Interviewer: The target is a Zn-dependent hydrolase from Actinomycetota, of the group that includes glyoxylase.

Target sequence: MSHPAYGVPRSVTPFASVVLEDNPGPMTLDGTNTWLLRAPGAPGCVVVDPGEEDVPHLERVLAAAGPVEAVLITHHHGDHVGGAEWLARRADAPVRAFDPALCRGSGPLRDGEVLAHAGLSLEVLHTPGHTGDSVCFALEHDGVSAVVTGDTVLGRGTTVIIPPDGKLGEYLDSLRELAGRSGWVLPGHGPELADLAAVAGQYLAHREGRLEQIRVALGVLGAGASAREVVEVVYADVDRGLWPAAELSVMAQLEYLRG

Starting binder sequence: PSPQEEARELSQAIFALARKIESMPIDPDSRALYRLQTDFLDIEEENAPLFDDPDVVLAADTLELLLILYPVEVWRRAQRQ

Designer: All structures and binding changes here come from a computational model assessing predicted interfaces, not from measurement.

Interviewer: What does Pro71→Ala do in the binder's third helix?

Designer: It is predicted to be advantageous. Proline has no consistent contact, whereas alanine rests against the target's Met27. Alanine also restores a backbone hydrogen-bond donor, which may steady the helix. The binder's Arg31 and Tyr34 gain contacts with the target's Pro24 and Asp30, though its Phe15 leaves the target's Leu242. The edit is kept.

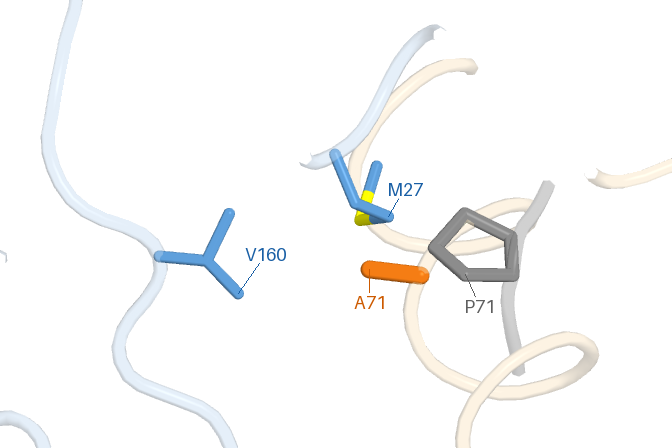
Pro71→Ala near the target's Met27 and Val160, with the old binder laid onto the new pose, the old side chain gray, the new one orange and target residues blue. Only one of the repeated predictions is pictured each time, with dashes for its possible hydrogen bonds; some don't hold up in repeat predictions, and the text doesn't count them.

Interviewer: And Leu41→Gln, in the second helix?

Designer: Computed binding goes down sharply. Leucine lies against the target's Arg156, and with glutamine the binder has no reliable placement. I infer that a polar amide is a poor partner for the hydrocarbon part of that arginine. Leucine stays.

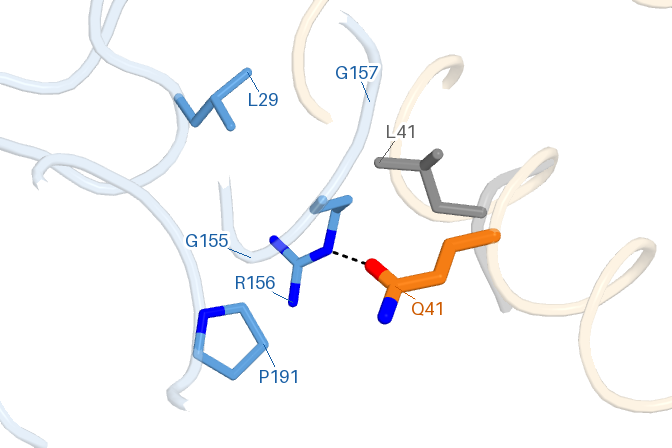
Leu41→Gln beside the target's Leu29, Arg156 and Gly157.

Interviewer: How about Leu58→Phe + Arg76→Lys, both in the third helix?

Designer: The pair is predicted to be tolerated, with essentially no change. Phenylalanine meets the target's Val238 as leucine does, and neither side chain at 76 engages the target consistently. The binder's Thr62 loses the target's Leu242. Neither edit is carried forward.

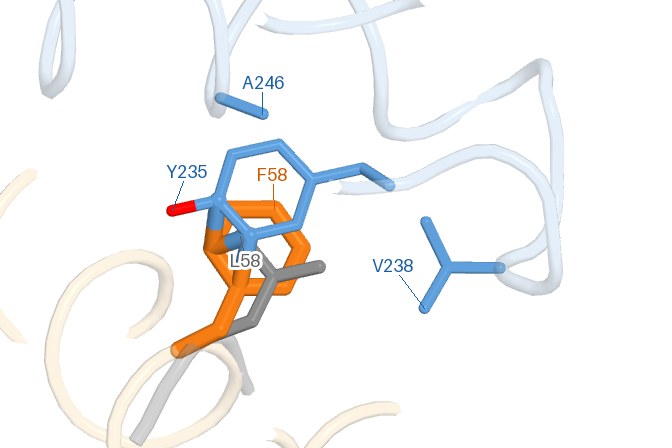
Leu58→Phe near the target's Tyr235 and Val238, with the old binder laid onto the new pose.

Interviewer: What happens with Glu45→Thr + Glu64→Val?

Designer: This is expected to hurt badly. Glu45, in the second helix, forms a salt bridge with the target's Arg156, and Glu64, in the third, with its Arg210. Neither replacement is charged, and no trustworthy binding arrangement emerges. The lost charge pairing is the likely cause, though I cannot say which edit matters more. Both are dropped.

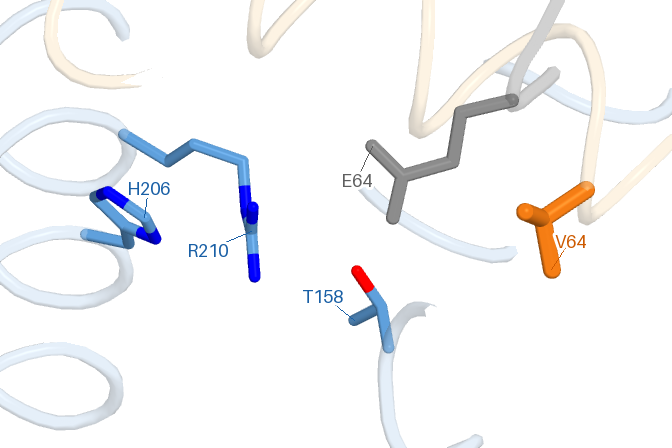
Glu64→Val near the target's Thr158, His206 and Arg210.

Interviewer: Take Arg31→Leu + Glu45→Asp, both in the second helix.

Designer: That comes out far ahead in the prediction. Aspartate keeps the salt bridge to the target's Arg156 with a shorter side chain, while position 31 trades the target's Pro24 for its Met1. The binder's Ile26 now reaches the target's Gly241 and Leu242, and its Ser30 meets the target's Pro26. The binder's Glu22 also stops crowding the target's like-charged Asp239. Added nonpolar contact and reduced repulsion may both contribute, but neither edit can be credited alone. Both join the best design so far.

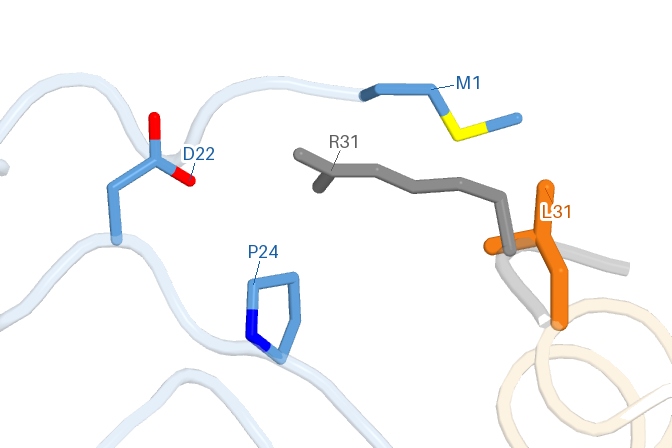
Arg31→Leu near the target's Met1, Asp22 and Pro24.

Interviewer: What about Leu66→Ala, in the third helix?

Designer: It is predicted to destabilize the complex greatly. Both side chains touch the target's Leu242, but a methyl group offers much less nonpolar surface. The new contacts of the binder's Ile26 and Ser30 vanish, and its Glu22 returns to the target's Asp239. Leucine's bulk probably supports the surrounding fit, and it stays.

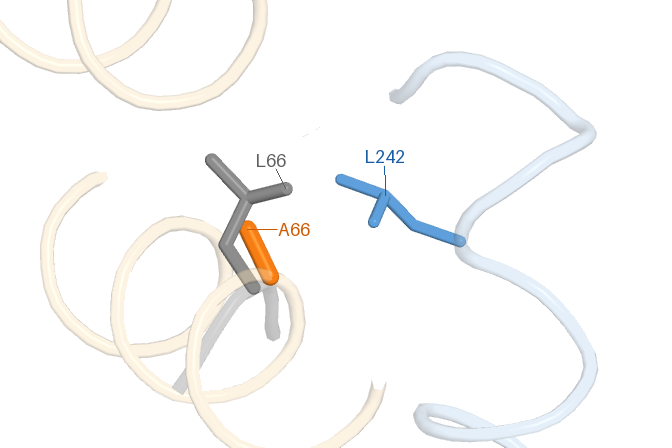
Leu66→Ala beside the target's Leu242.

Interviewer: And Leu33→Tyr + Tyr70→Asn?

Designer: Computed binding falls steeply. Leu33, in the second helix, lies against the target's Pro26, and Tyr70, in the third, covers its Pro26 and Met27. Neither replacement holds those contacts. Asparagine may be too small and polar for this greasy loop, or tyrosine may fit poorly at 33. Both are discarded.

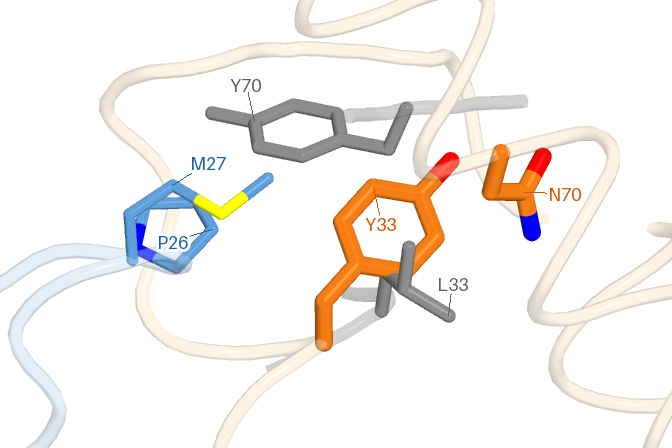
Tyr70→Asn and Leu33→Tyr near the target's Pro26 and Met27.

Interviewer: How does Leu41→Tyr + Asp61→Ser fare?

Designer: It comes out far behind in the prediction. Leu41 touches the target's Arg156 and Gly157, with a backbone hydrogen bond to the arginine. Tyrosine also reaches the target's Leu29 but loses that bond. In the third helix, Asp61 pairs with the target's Arg210 and leans on its Tyr235, whereas serine only grazes the arginine. The binder repositions, perhaps from the added bulk, the missing charge or both. Neither edit is kept.

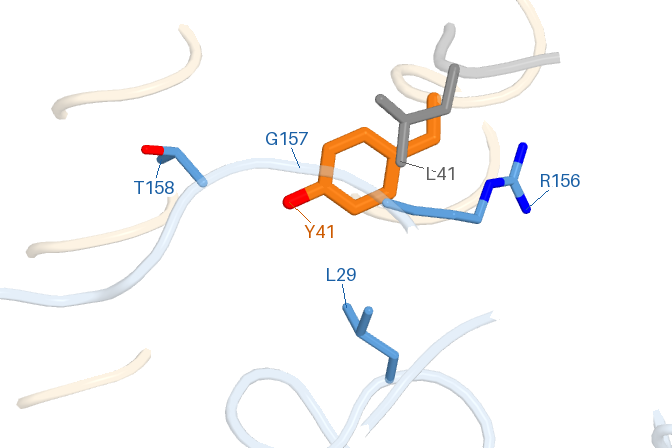
Leu41→Tyr among the target's Leu29, Arg156, Gly157 and Thr158.

Interviewer: What does Leu58→Phe do by itself?

Designer: It is predicted to be severely damaging. Leucine now touches the target's Asp237 and Val238, and phenylalanine retains only the valine. The binder's Asp61 also loses the target's Tyr235. The same edit appears tolerated earlier, alongside Arg76→Lys and before the changes at 31 and 45, so the ring's cost seems to depend on context. Leucine remains.

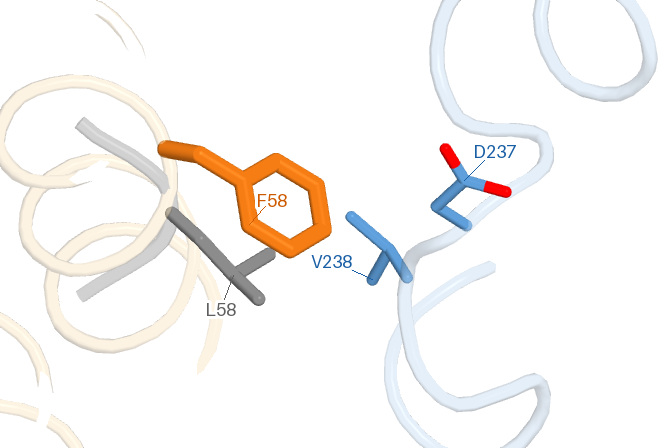
Leu58→Phe beside the target's Asp237 and Val238.

Interviewer: And Leu58→Ile + Thr62→Tyr, a helical turn apart?

Designer: They are expected to hurt a great deal. Isoleucine gives up leucine's contacts with the target's Asp237 and Val238. Threonine only brushes the target's Val238 and Leu242, and tyrosine sits just as loosely by its Asp237 and Val238. The binder settles differently, gaining contacts farther along the third helix while its Ser30 and Tyr34 leave the target's Pro26. Altered branching or extra bulk could be responsible. Both edits are dropped.

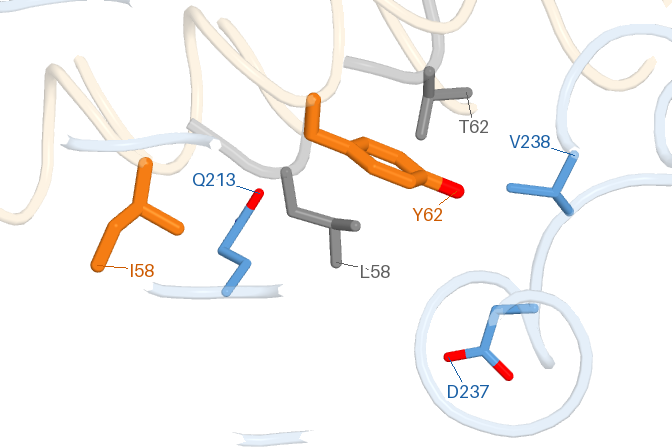
Leu58→Ile and Thr62→Tyr near the target's Asp237 and Val238, with the old binder laid onto the new pose.

Interviewer: What comes of Leu50→Tyr + Tyr70→Ile?

Designer: The pair is predicted to stabilize the complex. Position 50, in a binder loop, has no lasting target contact either way. Isoleucine covers the target's Pro26 and Met27 as tyrosine does, and the binder's Leu31 gains the target's Pro24. However, the binder's Ile26 and Ser30 lose their contacts, and its Glu22 again approaches the target's Asp239, so the contacts don't clearly explain the gain. Both edits enter the best design so far.

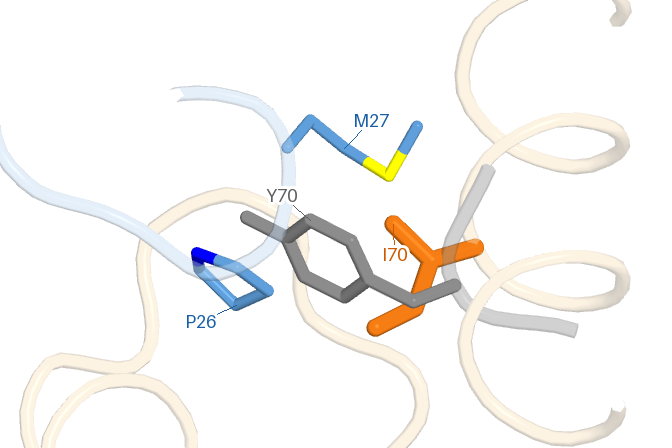
Tyr70→Ile beside the target's Pro26 and Met27.

Interviewer: How about Ala16→Glu + Ile70→Tyr?

Designer: Computed binding goes down. Position 16, in the first helix, engages the target with neither side chain. Tyrosine keeps the target's Pro26 and Met27, but the binder's Leu31 loses the target's Pro24, and its Tyr34 exchanges the target's Asp30 for Pro26. This step cannot separate the edits, and neither is kept.

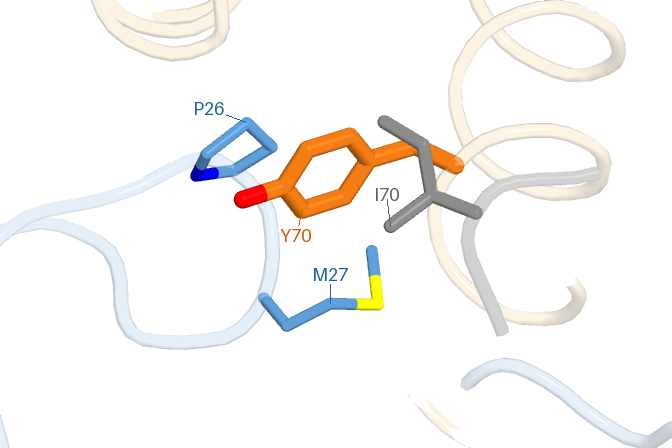
Ile70→Tyr near the target's Pro26 and Met27.

Interviewer: And Phe51→Pro + Ile70→Tyr?

Designer: That is predicted to be very damaging. Neither residue at loop position 51 holds on to the target, and position 70 keeps its partners. The binder's Leu31 and Trp75 lose the target's Pro24 and Pro164, respectively. Proline might distort the binder's loop, but the contacts don't establish that. Both edits are set aside.

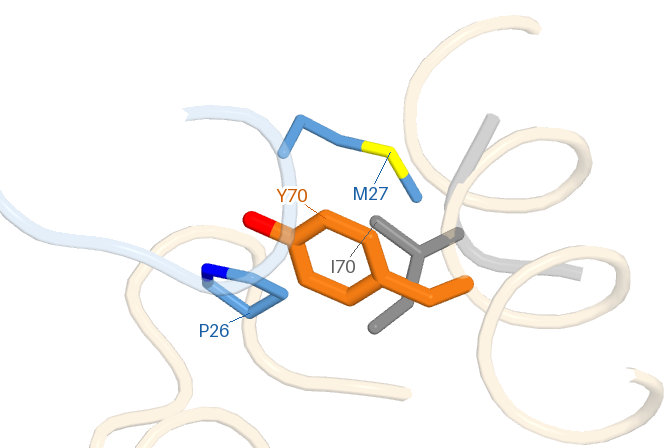
Ile70→Tyr alongside the target's Pro26 and Met27.

Interviewer: What does Ile70→Tyr do alone?

Designer: It comes out behind in the prediction. The target's Pro26 and Met27 stay covered, yet the binder's Leu31, Tyr34 and Trp75 lose the target's Pro24, Asp30 and Pro164, respectively, despite some gains elsewhere. This isolates a predicted preference for isoleucine, perhaps because its compact shape lets the neighbors settle better. It also suggests that Phe51→Pro adds a cost of its own. Isoleucine stays.

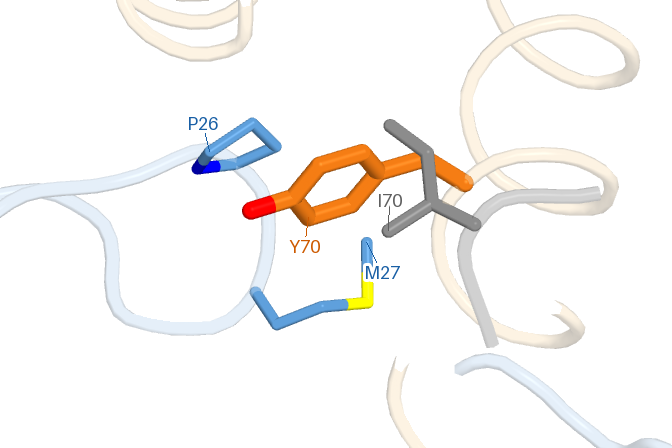
Ile70→Tyr at the target's Pro26 and Met27.

Interviewer: What about Ala13→Leu + Ile70→Tyr?

Designer: This is expected to hurt, much as tyrosine alone does. Neither side chain at 13, in the first helix, makes a regular target contact, and position 70 retains its partners. The binder's Ile26 regains the target's Gly241 and Leu242, while its Leu31 loses the target's Pro24. Leucine offers no evident rescue, and both edits are dropped.

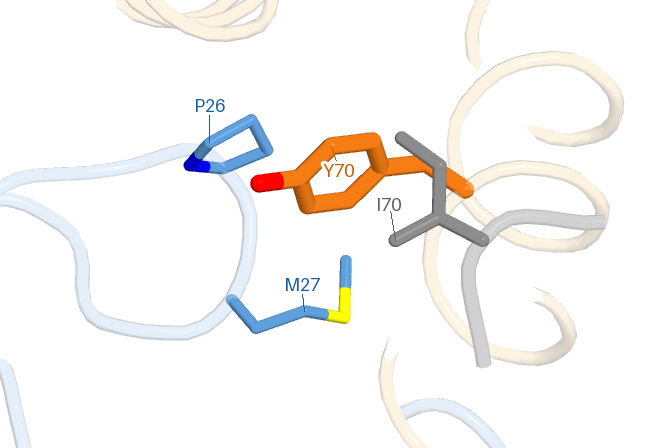
Ile70→Tyr next to the target's Pro26 and Met27.

Interviewer: And Asp27→Gly + Ile70→Tyr?

Designer: The pair is predicted to destabilize the complex strongly. Asp27, in a binder loop, skims the target's Pro26, and glycine loses even that. Position 70 keeps its partners, and the binder's Leu31 again leaves the target's Pro24. The drop exceeds that with tyrosine alone, so glycine may loosen the loop, though the contacts explain little. Neither edit is kept.

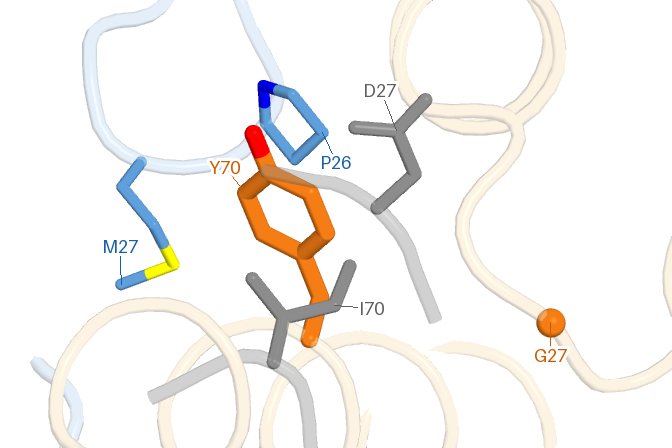
Ile70→Tyr and Asp27→Gly near the target's Pro26 and Met27.

Interviewer: Which design is best overall?

Designer: The one carrying Arg31→Leu + Glu45→Asp + Leu50→Tyr + Tyr70→Ile + Pro71→Ala. It comes out far ahead of the start in the prediction, with a confidently modelled interface.

Final binder sequence: PSPQEEARELSQAIFALARKIESMPIDPDSLALYRLQTDFLDIEDENAPYFDDPDVVLAADTLELLLILIAVEVWRRAQRQ

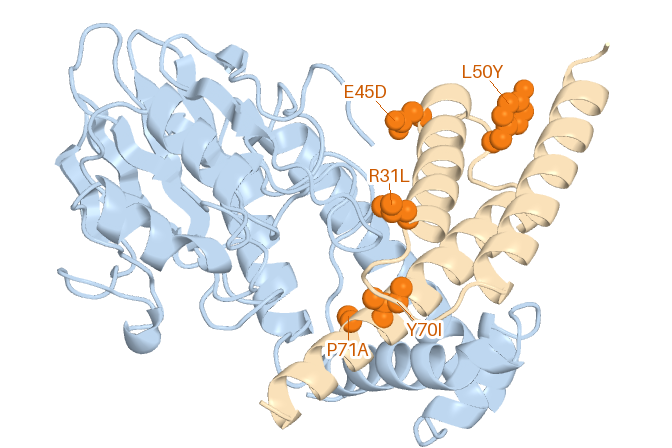
The whole final complex, with the target pale blue, the binder pale orange and side chains that differ from the start as orange spheres.

Interviewer: What does this target want from a binder?

Designer: The predictions favor nonpolar contacts flanked by acidic side chains, carried mainly by the binder's second and third helices. The binder's Asp42 and Asp45 pair with the target's Arg156, and its Asp61 and Glu64 with the target's Arg210. Leucine suits 41, against the target's Arg156, and 58 and 66, against its Val238 and Leu242, with the binder's Leu65 spanning the surface nearby. The target's Pro26 and Met27 are best covered by aliphatic side chains, such as the binder's Leu33, Leu67 and Ile70, and alanine is preferred to proline at 71.

The predictions argue against glutamine at 41, alanine at 66, tyrosine at 70 and, in the improved binder, phenylalanine at 58. On evidence from paired edits only, they also discourage removing the acids at 45, 61 and 64, or putting glycine at 27 or proline at 51.